Scientist: The target is a bacterial calcium binding protein: MSRSKRATIDALIAEATVDCYNDSECVTGFYTMLEDNLAVPFRTAVLGVDVTVTGVDLGVDDQITAVCTRDRAKQRVPVLDLPLPTPPPDGVQWIDAYRHWLRGM

The starting minibinder is: SVMEENRRLVREYLPPHIREAYEKYVKERDKVEDKEYEEYKRQVDERLLKLLRQLEAAIKAGDKAKADELKRRIVKFAKPIANKFKEIKRMLNQ

Here is the predicted structure of the unmutated complex.
Amino acid sequence: MSRSKRATIDALIAEATVDCYNDSECVTGFYTMLEDNLAVPFRTAVLGVDVTVTGVDLGVDDQITAVCTRDRAKQRVPVLDLPLPTPPPDGVQWIDAYRHWLRGM
Amino acid sequence: SVMEENRRLVREYLPPHIREAYEKYVKERDKVEDKEYEEYKRQVDERLLKLLRQLEAAIKAGDKAKADELKRRIVKFAKPIANKFKEIKRMLNQ
Repeated sequence: MSRSKRATIDALIAEATVDCYNDSECVTGFYTMLEDNLAVPFRTAVLGVDVTVTGVDLGVDDQITAVCTRDRAKQRVPVLDLPLPTPPPDGVQWIDAYRHWLRGM
Repeated sequence: SVMEENRRLVREYLPPHIREAYEKYVKERDKVEDKEYEEYKRQVDERLLKLLRQLEAAIKAGDKAKADELKRRIVKFAKPIANKFKEIKRMLNQ
């Protein structure tokens, strides 16, 4: 990862986790940034199936999920496993920051 | 109490659009009716009180830049904590 991209990611991590006292609060911080900033709805393909992502949700296990719909069915996909379209929606930098925070733990 | 002082400082020093984040925090915190989380609520209220007292001091000193920074920090504190209490409530309902 380039020095410029790493510095940007570090700044996003710092912002998402400001005033957090534990890892669970930090996860909730990233969820809140996604809730506020991820541009929904958008379409993507999950396992070759076109779906519409309508939002994010925070489960009882501190897992951030994307809420995916097709027809009248809803399914939750871990946000870190969500394929992103080209071009990506605004706000995906917060997914990248969350991935890097988790891996640097 | 810490909660009463927080409410007083919020009403006195926060504009209405920023109070919304505090009010959401209180709403979600109060939905969690579990004895094991009362200490966490107390600790969170004390953390908020520290920010609010710094805001009061900045306003009284006429330090508008610091006051604006602290208002942003209070929102960034309150919103994730409200979401944390939502998660706790869901967990307790399982």

Colleague: All structures and binding effects here come from computation, not measurement.

Scientist: With that design as the parent, where does binder lysine 79 to serine fall: stronger binder, weaker binder, or no change?

Colleague: Predicted much weaker, so the parent stays. Lys79 forms a salt bridge with target Asp36, and the variant cannot be placed reliably on the target. Serine, short and neutral, probably cannot replace that charge pairing.

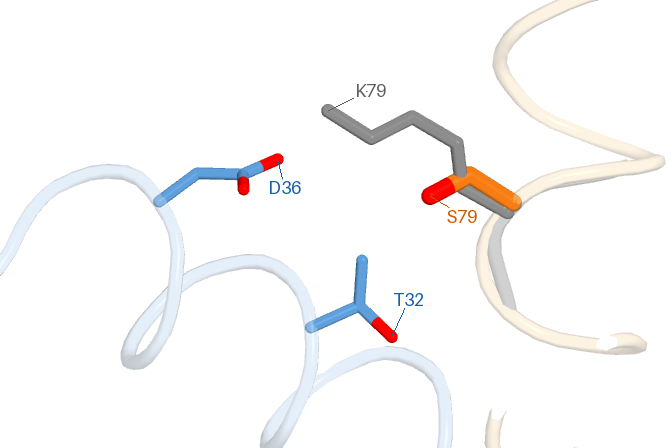
Lysine 79 to serine on the parent's pose, with the old side chain gray, the new one orange, and target Thr32 and Asp36 blue. Only one of the repeated predictions is pictured each time, with dashes for its possible hydrogen bonds; the description keeps to bonds found in a majority of the models.

Scientist: Does binder lysine 84 to threonine weaken binding?

Colleague: Yes, greatly, in the prediction. Lys84 hydrogen-bonds to target Ser24, rests against Thr28 and pairs with Asp62. The variant has no dependable binding geometry, plausibly because threonine lacks both the reach and the charge.

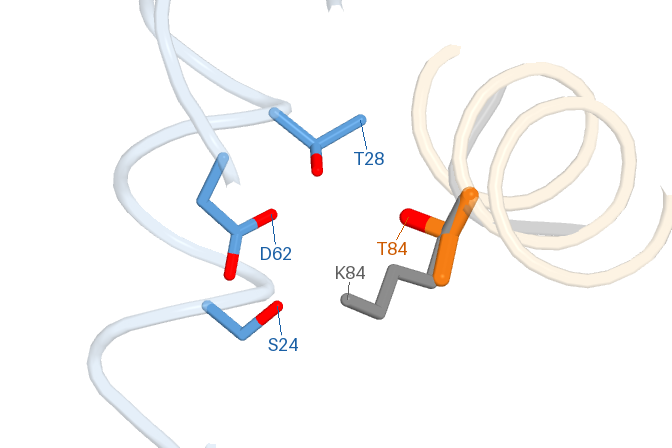
Lysine 84 to threonine on the parent's pose, with target Ser24, Thr28 and Asp62.

Scientist: How does binder arginine 47 to leucine affect the thermodynamic favourability of binding?

Colleague: It is predicted to go down. Arg47 hydrogen-bonds to the target's Asp19 backbone, lies against Tyr21 and forms a salt bridge with Glu25. Leucine's side chain cannot make those polar links, and the binder sits differently, with Leu47 against target Ala14, Glu15 and Val18.

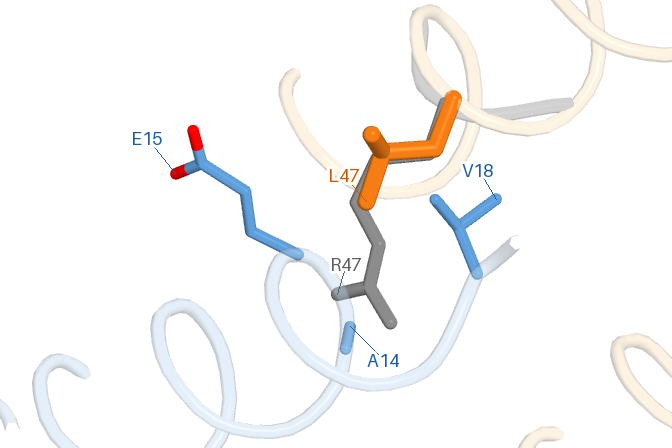
Arginine 47 to leucine, the parent overlaid on the new pose, with target Ala14, Glu15 and Val18.

Scientist: Is binder phenylalanine 77 to leucine stronger, weaker, or unchanged?

Colleague: Weaker, as modelled. Phe77 only grazes target Asp19, and leucine makes no lasting contact. Binder Lys79 and Glu87 gain contacts with target Thr32 and Gly59 respectively, but binder Ile81 loses target Glu25. The ring may help position its neighbours.

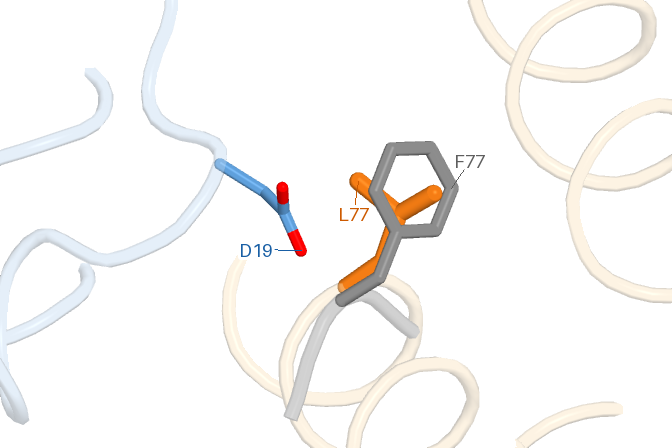
Phenylalanine 77 to leucine, with target Asp19.

Scientist: Does binder tyrosine 40 to phenylalanine weaken binding?

Colleague: Yes, the predicted loss is large, and no convincing complex emerges. The substitution removes only the hydroxyl that hydrogen-bonds to target Glu25, which suggests that this bond is an important anchor.

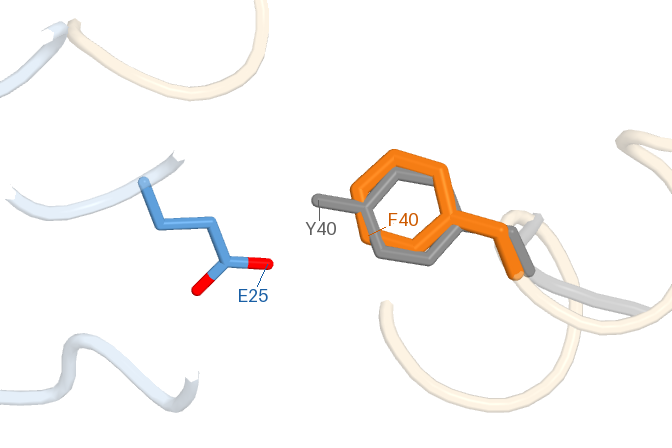
Tyrosine 40 to phenylalanine on the parent's pose, with target Glu25.

Scientist: What happens to binding favourability with binder isoleucine 81 to asparagine?

Colleague: It is computed to fall steeply, leaving the placement uncertain. Ile81, in the fourth helix, lies against target Glu25. Asparagine is polar and less suited to helices, so it may disturb both that contact and the local fold.

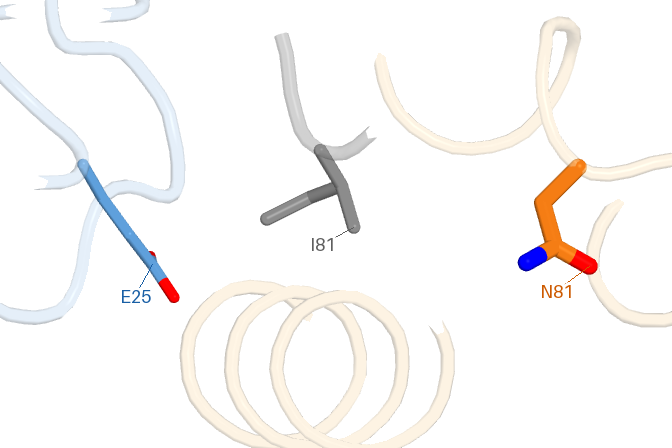
Isoleucine 81 to asparagine on the parent's pose, with target Glu25.

Scientist: Sort binder arginine 47 to threonine: stronger, weaker, or no change.

Colleague: Much weaker by prediction, with no trustworthy arrangement. Threonine is uncharged and probably too short to reach from the binder's third helix to target Asp19, Tyr21 and Glu25.

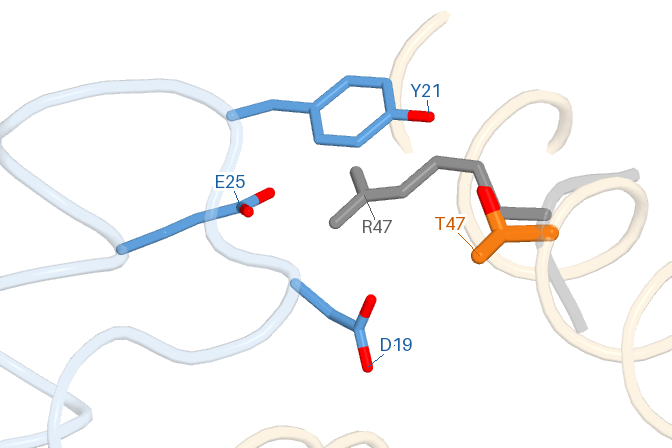
Arginine 47 to threonine on the parent's pose, with target Asp19, Tyr21 and Glu25.

Scientist: Does binder arginine 47 to lysine weaken binding?

Colleague: Yes, sharply in the prediction, and the geometry is again unresolved. Positive charge alone seems insufficient. Arginine's broad, flat tip offers more hydrogen-bonding options, which may let it engage the target's Asp19 backbone and Glu25 together.

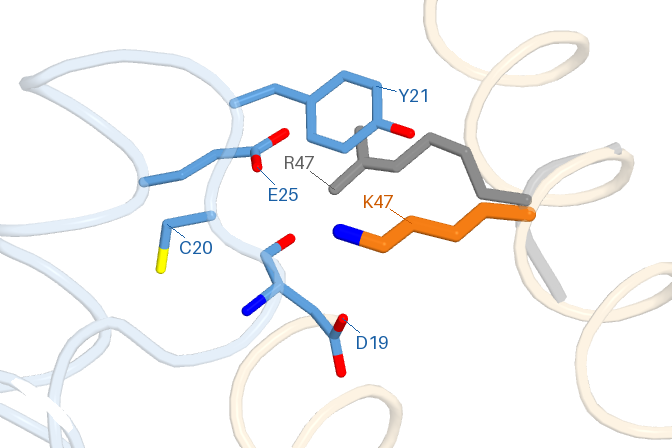
Arginine 47 to lysine on the parent's pose, with target Asp19, Cys20, Tyr21 and Glu25.

Scientist: How is favourability affected by binder asparagine 83 to glycine together with glutamine 94 to isoleucine?

Colleague: It is expected to drop a long way, with no reliable complex. Asn83 touches target Tyr31 and hydrogen-bonds to Thr32 and Glu35, while the binder's terminal Gln94 meets target Val60. Glycine removes a side chain and may loosen the helix, but the substitutions' effects cannot be separated.

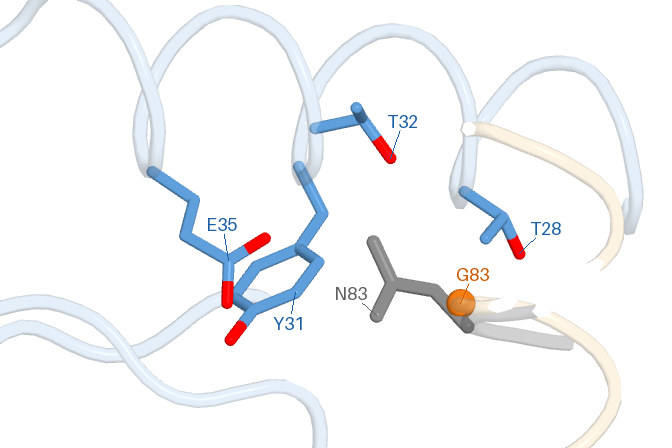
Asparagine 83 to glycine on the parent's pose, with target Tyr31, Thr32 and Glu35.

Scientist: Which is binder arginine 73 to methionine: stronger, weaker, or no change?

Colleague: Predicted far weaker, with its position on the target in doubt. Methionine is long but neutral, so losing Arg73's salt bridge to target Asp19 is the likely cause.

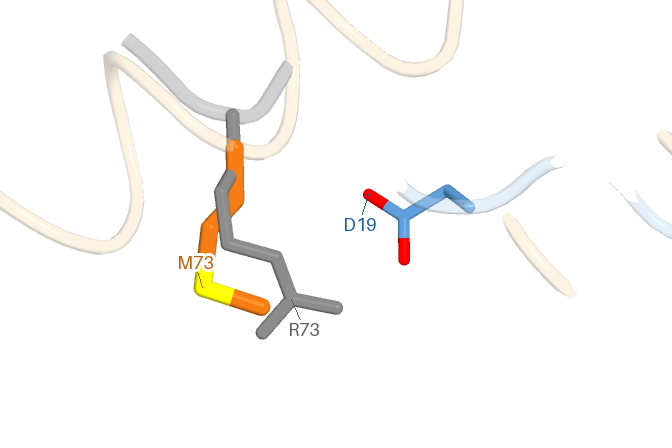
Arginine 73 to methionine on the parent's pose, with target Asp19.

Scientist: Does binder phenylalanine 77 to tyrosine, combined with glutamate 87 to glycine, weaken binding?

Colleague: Yes, severely as modelled, with no credible placement. Tyrosine adds a hydroxyl near target Asp19. Glycine removes a side chain that touches target Leu58, Val60 and Asp62 and hydrogen-bonds to the Asp62 backbone. Either could be responsible, and the starting design remains the parent.

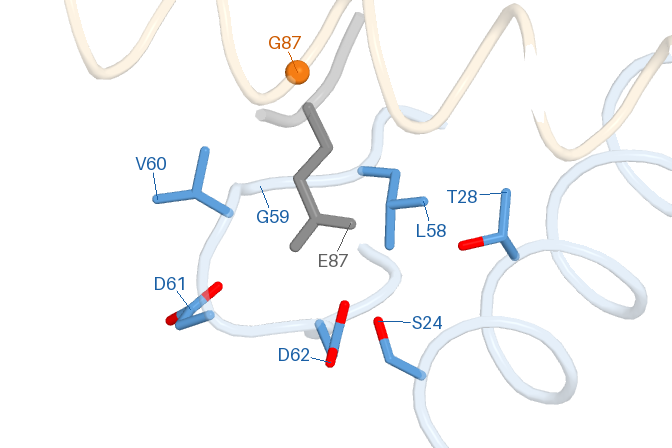
Glutamate 87 to glycine, with target Leu58, Val60 and Asp62.

Scientist: How does binder glutamate 87 to valine affect the favourability of binding?

Colleague: It is predicted to rise greatly, and this variant becomes the parent. Valine keeps the contacts with target Leu58 and Val60 while removing a negative charge beside target Asp62. Less repulsion and a better nonpolar match probably outweigh losing the backbone hydrogen bond. Meanwhile, binder Lys84 loses its salt bridge to target Asp62 and gains contact with target Glu25.

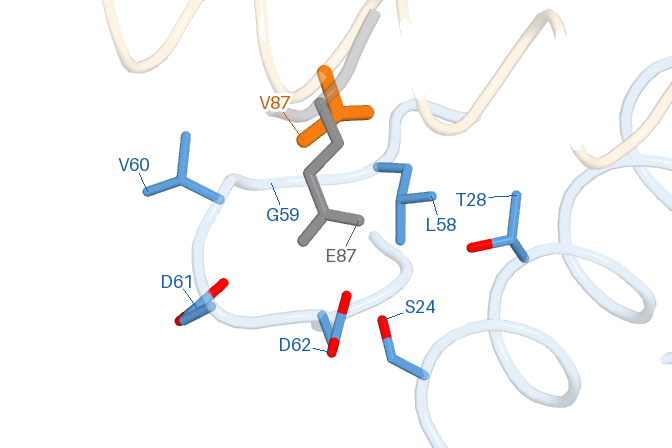
Glutamate 87 to valine, with target Leu58, Val60 and Asp62.

Scientist: Against this parent, is binder lysine 76 to alanine stronger, weaker, or unchanged?

Colleague: About unchanged in the prediction, so lysine stays. Lys76 lies against target Glu15 and Val18 and forms a salt bridge with that glutamate, whereas alanine merely brushes Val18. Those contacts apparently contribute little overall.

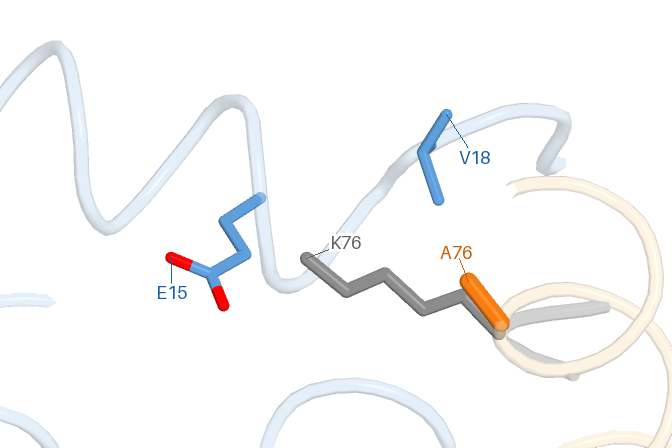
Lysine 76 to alanine, with target Glu15 and Val18.

Scientist: Does binder arginine 47 to tyrosine weaken binding?

Colleague: Yes, the computed loss is large, with no clear binding mode. Tyrosine offers bulk and a hydroxyl, but no salt bridge to target Glu25. Like the other replacements, it seems to lack arginine's combination of reach, charge and hydrogen bonding.

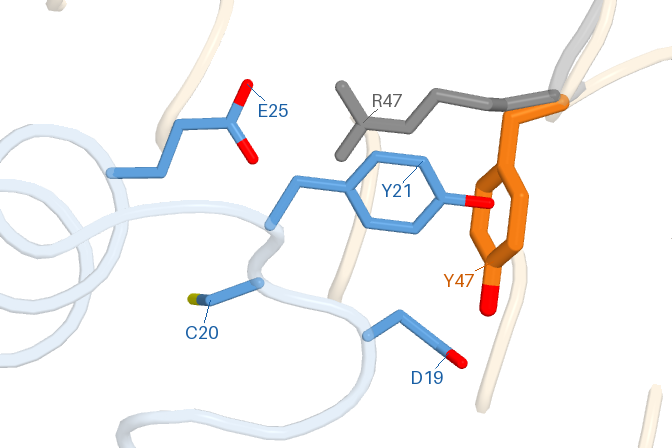
Arginine 47 to tyrosine on the parent's pose, with target Asp19, Tyr21 and Glu25.

Scientist: What does binder asparagine 83 to phenylalanine do to favourability?

Colleague: It falls heavily in the prediction, and the complex is poorly defined. The ring cannot reproduce asparagine's hydrogen bonds to target Thr32 and Glu35, and it may crowd the target's helix around Tyr31.

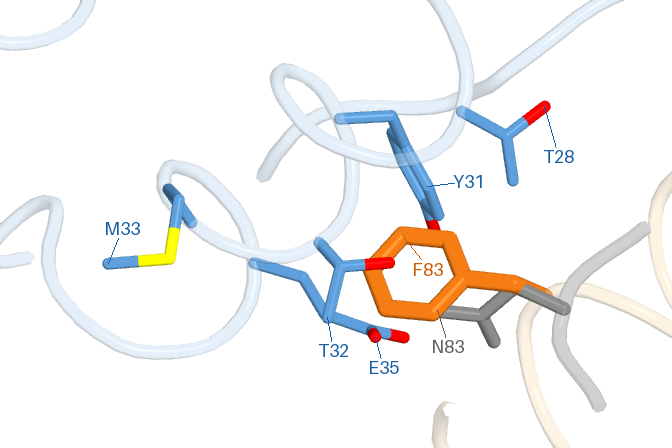
Asparagine 83 to phenylalanine on the parent's pose, with target Tyr31, Thr32 and Glu35.

Scientist: Sort binder arginine 90 to phenylalanine: stronger, weaker, or no change.

Colleague: Modelled as much weaker. Arg90 forms a salt bridge with target Asp57 and hydrogen-bonds to the target's Leu58 backbone, while phenylalanine holds no consistent contact. This spot appears to need a positively charged hydrogen-bond donor.

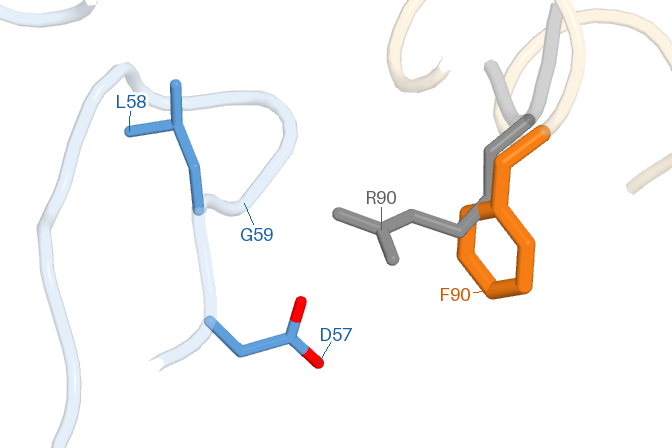
Arginine 90 to phenylalanine, with target Asp57, Leu58 and Gly59.

Scientist: Does binder phenylalanine 77 to tyrosine, on its own, weaken binding?

Colleague: Yes, by a wide predicted margin. Either ring only skims target Asp19, but binder Arg47 now loses its hydrogen bond to that residue's backbone. As with leucine at position 77, the harm may be indirect.

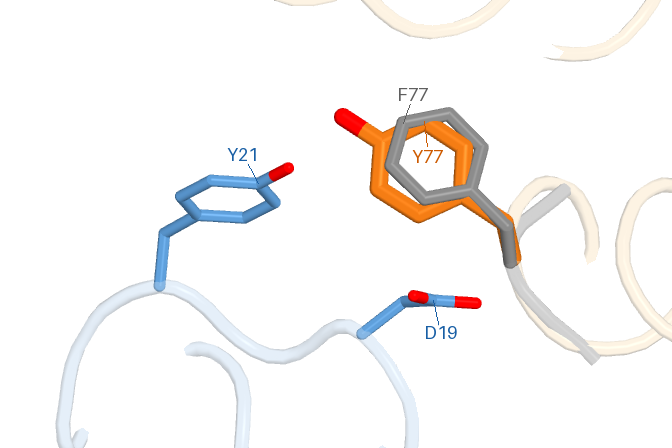
Phenylalanine 77 to tyrosine, with target Asp19 and Tyr21.

Scientist: How is favourability affected by binder arginine 90 to lysine plus methionine 91 to lysine?

Colleague: It is predicted to go up, and both substitutions join the parent. Lys90 keeps the links to target Asp57 and Leu58, Lys91 touches target Val60 as methionine does, and binder Lys79 gains contact with target Thr32. Extra positive charge may suit this acidic surface, but such similar contacts explain little, and neither substitution can be credited alone.

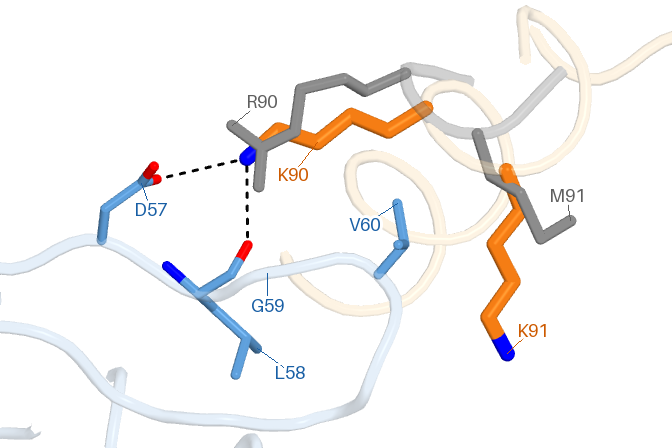
Arginine 90 to lysine and methionine 91 to lysine, with target Asp57, Leu58 and Val60.

Scientist: Is binder proline 80 to valine stronger, weaker, or unchanged?

Colleague: Predicted stronger, and it is carried forward. Both residues sit against target Thr28, Gly29 and Thr32, but valine restores a backbone hydrogen-bond donor, which may let the helix settle differently. Binder Leu51 now reaches target Asp19. Binder Lys76 trades its salt bridge and packing at target Glu15, and its Val18 contact, for hydrogen bonds to the target's backbone at Glu15 and Ala16.

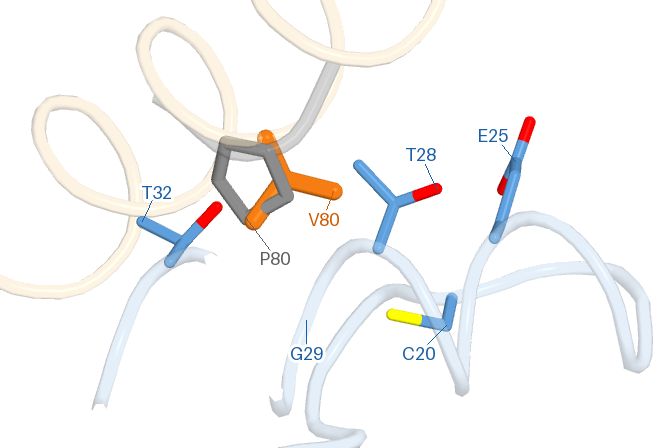
Proline 80 to valine, with target Thr28, Gly29 and Thr32.

Scientist: Which variant is best overall?

Colleague: The binder carrying Val80, Val87, Lys90 and Lys91, which is predicted to bind far better than the start: SVMEENRRLVREYLPPHIREAYEKYVKERDKVEDKEYEEYKRQVDERLLKLLRQLEAAIKAGDKAKADELKRRIVKFAKVIANKFKVIKKKLNQ

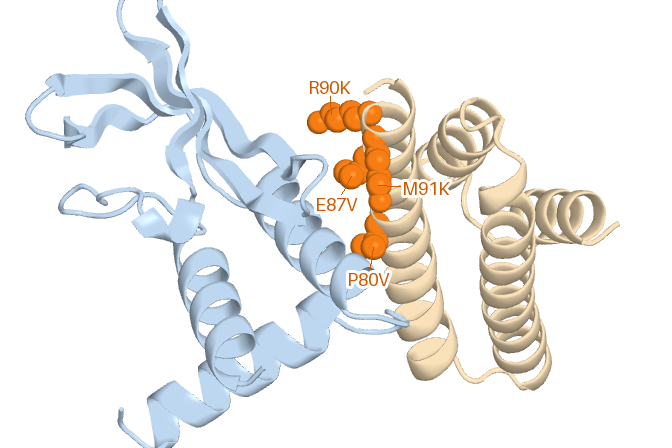
The final complex, with the target pale blue, the binder pale orange, and side chains that differ from the start as orange spheres.

Scientist: So what does this target want from a binder?

Colleague: The predictions favour positive charges and hydrogen-bond donors facing its acidic residues. On the binder's third helix, that means Tyr40's hydroxyl and specifically arginine at 47, both directed at target Glu25. On the fourth, binder Arg73, Lys79 and Lys90 pair with target Asp19, Asp36 and Asp57 respectively. Binder Asn83 supplies compact hydrogen bonding to target Thr32 and Glu35, and binder Lys84 reaches target Ser24.

They also favour nonpolar binder residues in between: valine at 80 against the target's helix, valine at 87 against target Leu58 and Val60, and Phe77 and Ile81, probably as supports. Binder position 76 tolerates alanine, at least alongside Pro80, and lysine at 91 is supported only together with lysine at 90.

They disfavour a negative charge beside target Asp62 and, within the binder, proline at 80, a hydroxyl on the ring at 77, aromatic replacements at 47, 83 or 90, and shorter or neutral stand-ins for the charged anchors.